# Nanobody variants against a bacterial ATP synthase subunit

The target was a bacterial ATP synthase F1 complex delta/epsilon subunit N-terminal domain-containing protein.

Target sequence: MFGNGKNDSKVESFQLKILSPDKKYFDGEAISVSATNQHGPFDVLAEHTNFFSLLSSGVMVVKTSGGDLPIPMKTGIIKVANHQVIAFVNI

Starting nanobody, numbered sequentially: QVQLQESGGGLVQAGGSLRLSCAASGSTSGIFLTGWYRQAPGKEREFVAGIFDVGGTLYADSVKGRFTISRDNAKNTVYLQMNSLKPEDTAVYYCAVLYLDDSTNFLDVDPDNFYWGQGTQVTVSS

Modelled complex:
């Protein structure tokens, strides 16, 4: 296929919330979020299917239109459903 | 709203054991995670152990191999079996639940979705 069609694709984003029992670390639109589980590092993108995982200690990295936001965390979980992503860190 | 009643705390010698209980009553539908947390004087509250509605468990590194979380669904009660206790385990232990069911809009979730018990003191002497 010729042309610039694929380069004109909209960057997709999703609603992401990252919180602990005590505070909120992120609440907004994200292009991706990177984390680590028992199988190693992984990324969640806008088209990610429904998903639940325990998270290993490390740094979650949220990619936004304004840049990358590192969020150190010890333990956590992440749940993806219906184009929404929520992570509970330092739980 | 859920009501949480913790019990089982007390004074114990190092190396000893205690079993904490967290009995839930009221609105127990939609509980996604039941967890134990602890706070020692002058320190931030820290996660100890949790059990998910689907049965999985999660432990802080400092308690792995010594503490076991379990659930009795008939009694709506979650237990924390604490073995090989150390003085550094001294803290107020809190039970907490997080609601997150199929009808929950994740964008509306915040720290107020965690519901806390009143806490029970655990003191481990040398």

Nothing was measured; all structures and effects on binding were computed predictions.

## Variant 1

L98P replaced a CDR3 leucine that rested against target F88. All told, the variant was predicted to bind more weakly than its parent, the starting design. It could not be placed reliably on the target. Proline may have both shortened the hydrophobic contact and distorted the base of the loop.

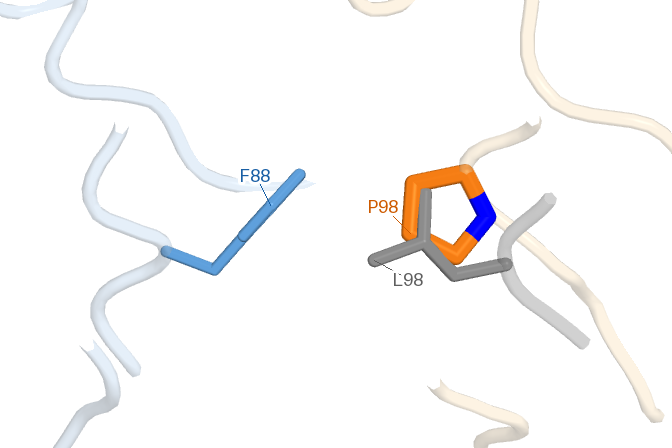
L98P beside target F88, with the old side chain in gray, the new one in orange and the target in blue. Throughout, dashed lines are the polar contacts of just the one model drawn; a bond that most other predictions lack is treated as absent in the text.

## Variant 2

L100D put an acid in place of a CDR3 leucine that grazed target F88. There was reason to expect much weaker binding. No dependable binding geometry emerged. Although the original contact was marginal, a carboxylate may have been costly to shield from water beside an aromatic ring.

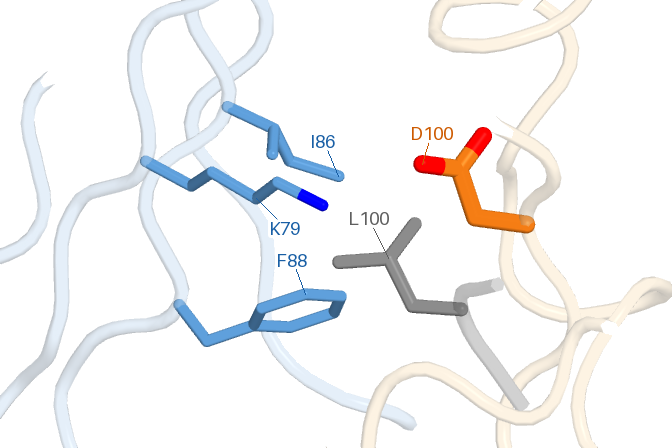
L100D with target K79, I86 and F88.

## Variant 3

F52W, L98D, L100K and P111S were combined. Binder F52, in CDR2, had contacted target F52, L54 and I77. In CDR3, both leucines lay by target F88, and P111 met target D22 and K23. With these in place, predicted engagement was far worse than the parent's. The new contacts were uncertain. Charges near target F88 were a plausible cause, though the bulkier tryptophan or lost proline could have contributed.

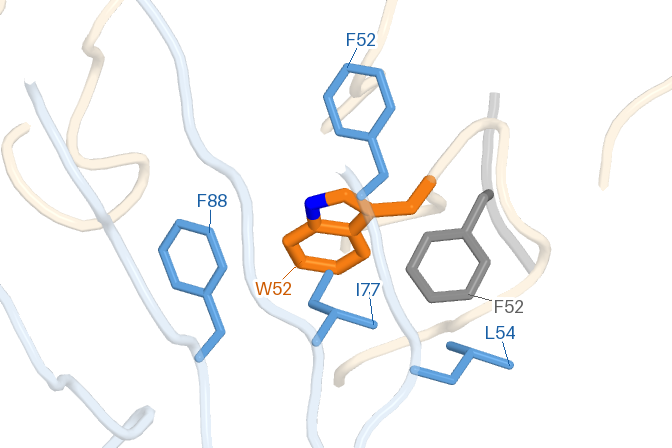
F52W with target F52, L54, I77 and F88.

## Variant 4

F32I altered a CDR1 contact with target F52 and I77, while L107I, P111L and F114S altered CDR3. Binder L107 had met target Q15 and K17, P111 target D22 and K23, and F114 target P21 and F88. Overall, modelled binding was weaker. The complex was poorly defined, but serine probably could not cover the nonpolar surface that binder F114 had occupied.

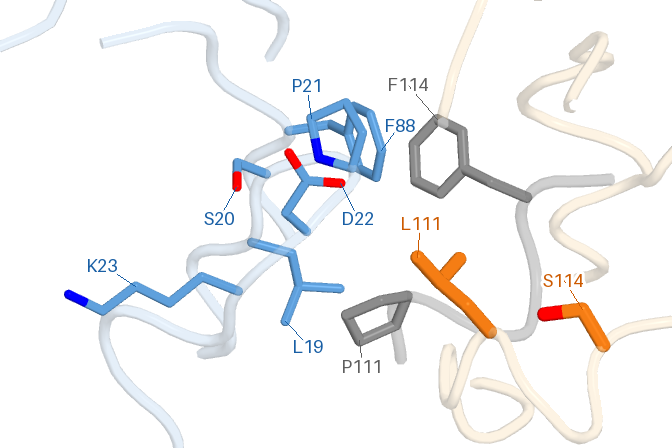
P111L and F114S with target P21, D22, K23 and F88.

## Variant 5

F52M replaced the CDR2 ring that lay against target F52, L54 and I77. The model gave reason to expect stronger binding, and this variant became the parent. Methionine kept the same partners, and binder L58 gained a contact with target I77. A flexible hydrophobic chain may have let the patch settle more closely with these particular neighbours.

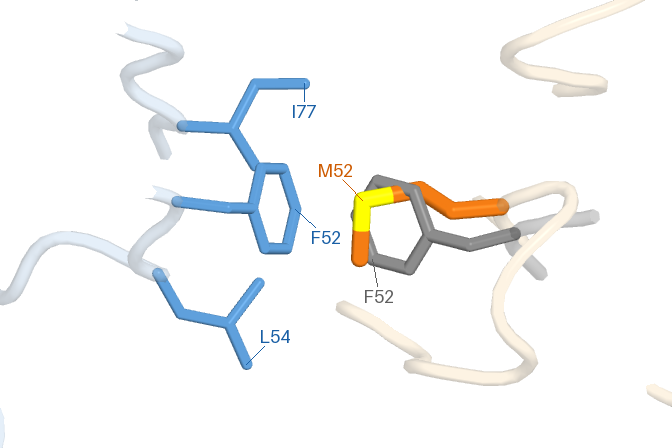
F52M with target F52, L54 and I77.

## Variant 6

G30D in CDR1 and Y99D in CDR3 changed residues without lasting target contacts, and M52F restored the CDR2 ring. V109L enlarged a CDR3 residue that touched target I86 and F88 and hydrogen-bonded through its backbone to target K17. With these replacements, the target was predicted to be engaged far less well than by the parent. No reliable arrangement was found. Crowding by leucine or disturbance of the loops by the acids could have been responsible.

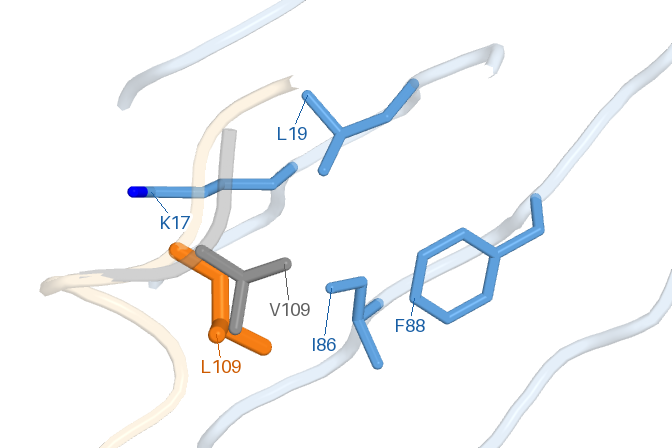
V109L with target K17, L19, I86 and F88.

## Variant 7

L100M, L107Q, P111Q and F114K all fell in CDR3. On the target, the old residues had touched F88; Q15 and K17; D22 and K23; and P21 and F88, respectively. All told, computed binding was much weaker. The new contacts could not be established, but exchanging several nonpolar side chains for polar or charged ones probably eroded the loop's hydrophobic face.

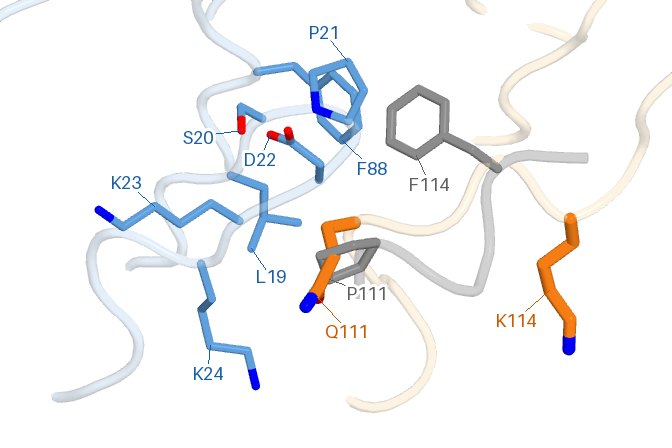
P111Q and F114K with target P21, D22, K23 and F88.

## Variant 8

T57L changed a CDR2 residue that brushed target L54. L107N and F114L replaced the side chains lying against target Q15 and against target P21 and F88, respectively. Binding was expected to be much weaker, and the nanobody's placement was uncertain. Leucine is hydrophobic but may have lacked the reach and flat face of binder F114, although this variant did not separate the replacements.

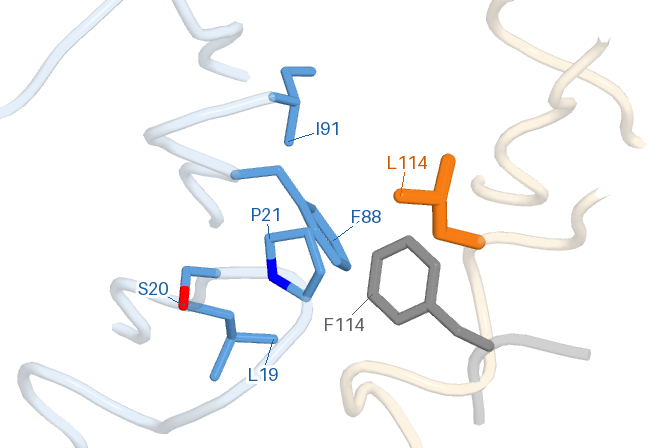
F114L with target P21, F88 and I91.

## Variant 9

L33F, Y59T, L107I and F114Y were made together. Binder L33 in CDR1 had no persistent partner, and Y59 in CDR2 skimmed target T75. Binder L107 met target Q15 and K17, and F114 met target P21 and F88. With these in place, modelled engagement was worse than the parent's. Yet binder I107 and Y114 kept the old contacts, F33 reached target I77 and I91, and binder V54 reached target F52. The contacts did not explain the decline.

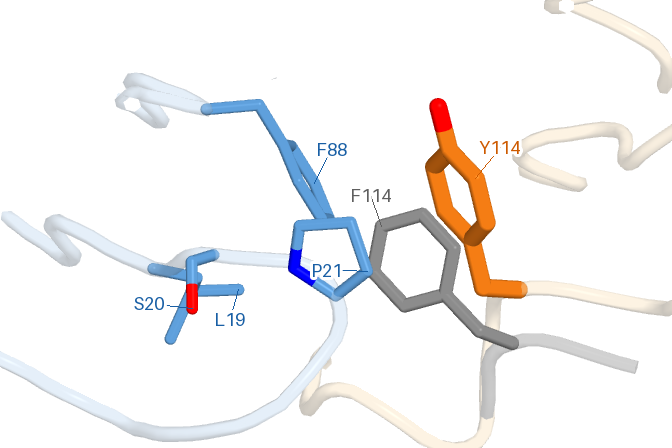
F114Y with target L19, S20, P21 and F88.

## Variant 10

L33K and L98R introduced positive charges, the latter at a contact with target F88. N105V and F106Y changed CDR3 residues that hydrogen-bonded to target Q84, with the F106 ring also lying across target K79, A81, V85 and I86. Taken together, they were predicted to weaken binding greatly. No trustworthy complex resulted. Arginine may have suited the surface around target F88 poorly, but its effect was not isolated.

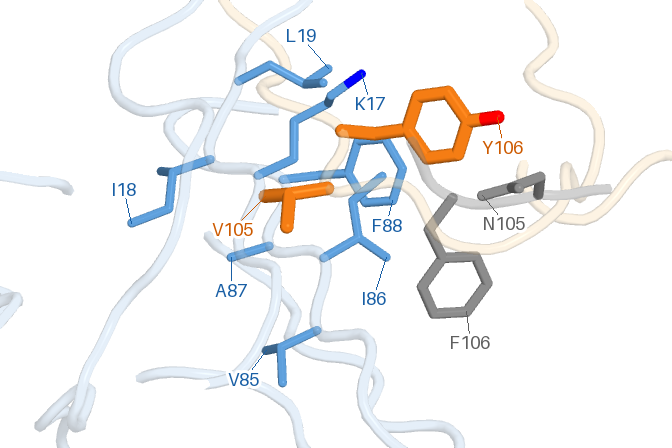
F106Y and N105V, laid onto the parent's pose, with target K17, V85, I86 and F88.

## Variant 11

Y59H, L98H and F106I altered, respectively, the light contact with target T75, the contact with target F88, and the ring spanning target K79, A81 and Q84 to I86. There was reason to expect far weaker binding, and the interface was left unresolved. A polar histidine at binder position 98 and a smaller, branched residue at 106 could each have loosened the packing.

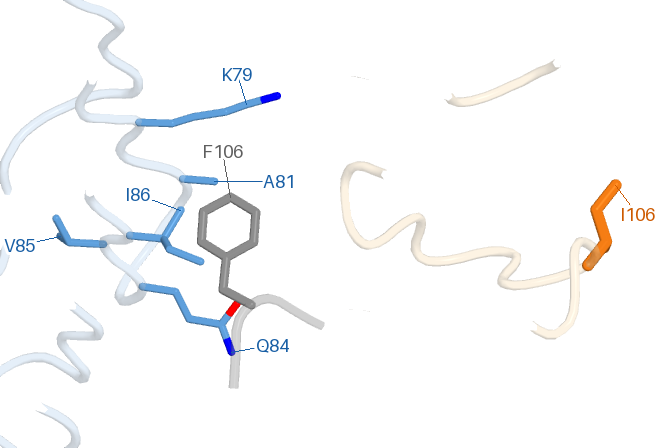
F106I, laid onto the parent's pose, with target K79, A81, Q84, V85 and I86.

## Variant 12

L33Y, F106Y, L107G and D110E were combined. Binder L33 lacked a regular partner, F106 occupied the patch around target Q84, L107 met target Q15 and K17, and D110 grazed target L19. With these in place, the target was predicted to be engaged better than by the parent, and all four were carried forward.

Binder Y33 reached target L54, I77 and I91, and binder E110 formed a salt bridge with target K24. Binder Y106 shifted toward target Q15 to K17, hydrogen-bonding to target D27 and the backbone of target L16 and G28, perhaps using room freed by glycine. Together, these gains apparently outweighed losses that included the contact of binder Y37 with target P21 and the salt bridge from binder R45 to target D22.

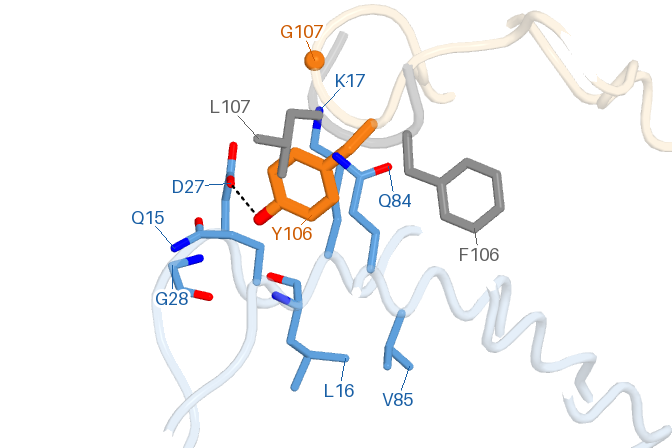
F106Y and L107G with target Q15, L16, K17, D27, G28 and Q84.

## Variant 13

M52F and L58N changed CDR2, where M52 touched target F52, S53, L54 and I77, and L58 touched target L54. S103D changed a CDR3 residue with no stable contact. All told, the variant was predicted to bind much more strongly, and it became the parent.

Binder N58 lay against target T75 and I91 and hydrogen-bonded to the backbone of target G76 and I91. The restored ring also reached target I91, whereas binder D103 only brushed target N82. Framework Y37 regained target P21 and bonded to the backbone of target N90, while binder Y33 left target L54 and I77. The asparagine amide plausibly satisfied exposed backbone groups, though no replacement was isolated. Since methionine had earlier outperformed phenylalanine, the preference at binder position 52 may have depended on its neighbours.

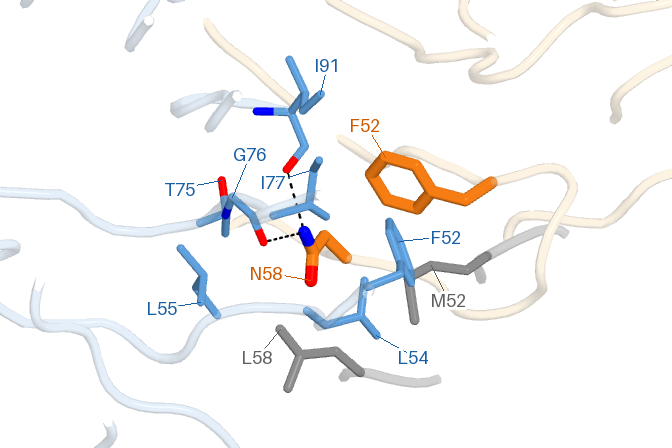
M52F and L58N with target F52, L54, T75, G76, I77 and I91.

## Variant 14

F114L alone replaced the CDR3 ring that contacted target P21, F88 and I91. The prediction was for much weaker binding. Leucine kept target F88 and I91 but lost target P21, as did binder Y37. Other contacts shifted, and a new salt bridge from binder E44 to target K74 evidently did not compensate. The ring was probably needed to span target P21 and F88.

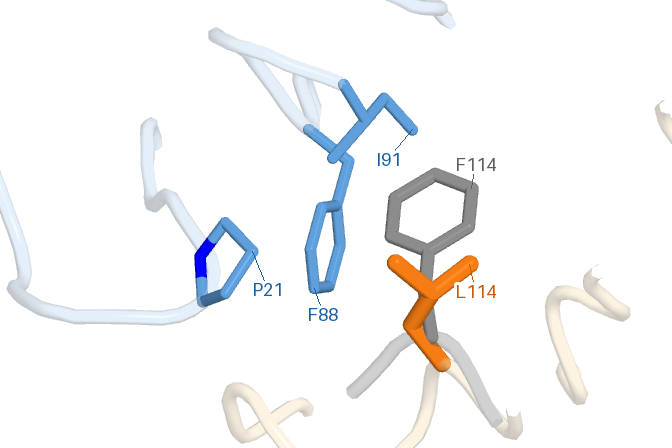
F114L, with the parent laid onto the new pose, beside target P21, F88 and I91.

## Variant 15

F52L, Y59R and T104S came together. Binder F52 had contacted target F52, L54, I77 and I91, Y59 had skimmed target T75, and the backbone of T104 in CDR3 had bonded to target Q84. With these in place, computed engagement was worse than the parent's. Binder L52 lost target F52 and I91, neither R59 nor S104 held a contact, and the framework lost target P21 and N90. The smaller leucine may have filled the hydrophobic patch less well, though the other replacements could have shared the blame.

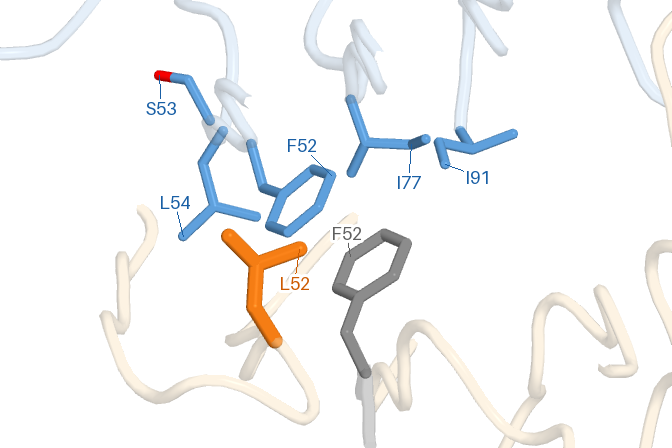
F52L with target F52, S53, L54, I77 and I91.

## Variant 16

Y33W enlarged a side chain touching target I91, and G107Y changed a residue whose backbone bonded to target K17. P111S replaced the proline against target L19, D22 and K23, and F114E the ring against target P21, F88 and I91. Overall, predicted binding was far weaker. No clear binding mode emerged. An acid on that nonpolar patch was a likely cause, possibly compounded by a more flexible loop.

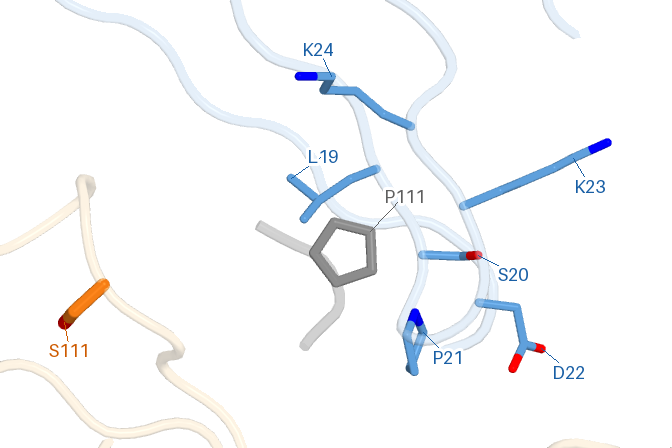
P111S, laid onto the parent's pose, with target L19, P21, D22 and K23.

## The best design and what the predictions favored

Variant 13 was the best overall, with predicted binding far stronger than at the start. It carried L33Y, L58N, S103D, F106Y, L107G and D110E, with position 52 back to phenylalanine.

Final sequence: QVQLQESGGGLVQAGGSLRLSCAASGSTSGIFYTGWYRQAPGKEREFVAGIFDVGGTNYADSVKGRFTISRDNAKNTVYLQMNSLKPEDTAVYYCAVLYLDDDTNYGDVEPDNFYWGQGTQVTVSS

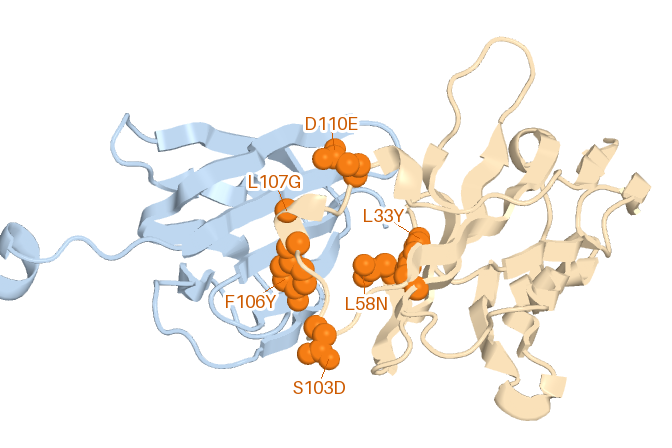
The final complex, with the target in pale blue, the binder in pale orange and side chains that differ from the start as orange spheres.

The predictions favored hydrophobic cover of two target patches. Around target P21 and F88, this meant phenylalanine at binder position 114 and leucine at 98, supported by binder Y37, V109 and W116. Around target F52, L54, I77 and I91, it meant binder F32 and phenylalanine or methionine at position 52.

Polar contacts bordered these patches, although their individual contributions were not isolated. Binder N58 bonded to the target backbone, and the CDR3 backbone bonded to target K17, N82 and Q84, with the aromatic binder Y106 finally resting on target Q84 to I86. In the final model, salt bridges joined binder R45 to target D22, binder D102 to target K79, and binder E110 to target K17 and K24.

The clearest things to avoid, each tested alone, were proline at binder position 98, aspartate at 100 and leucine at 114. Every combination that changed those positions or binder P111 was also predicted to bind worse, and far worse whenever it put a charge near target F88.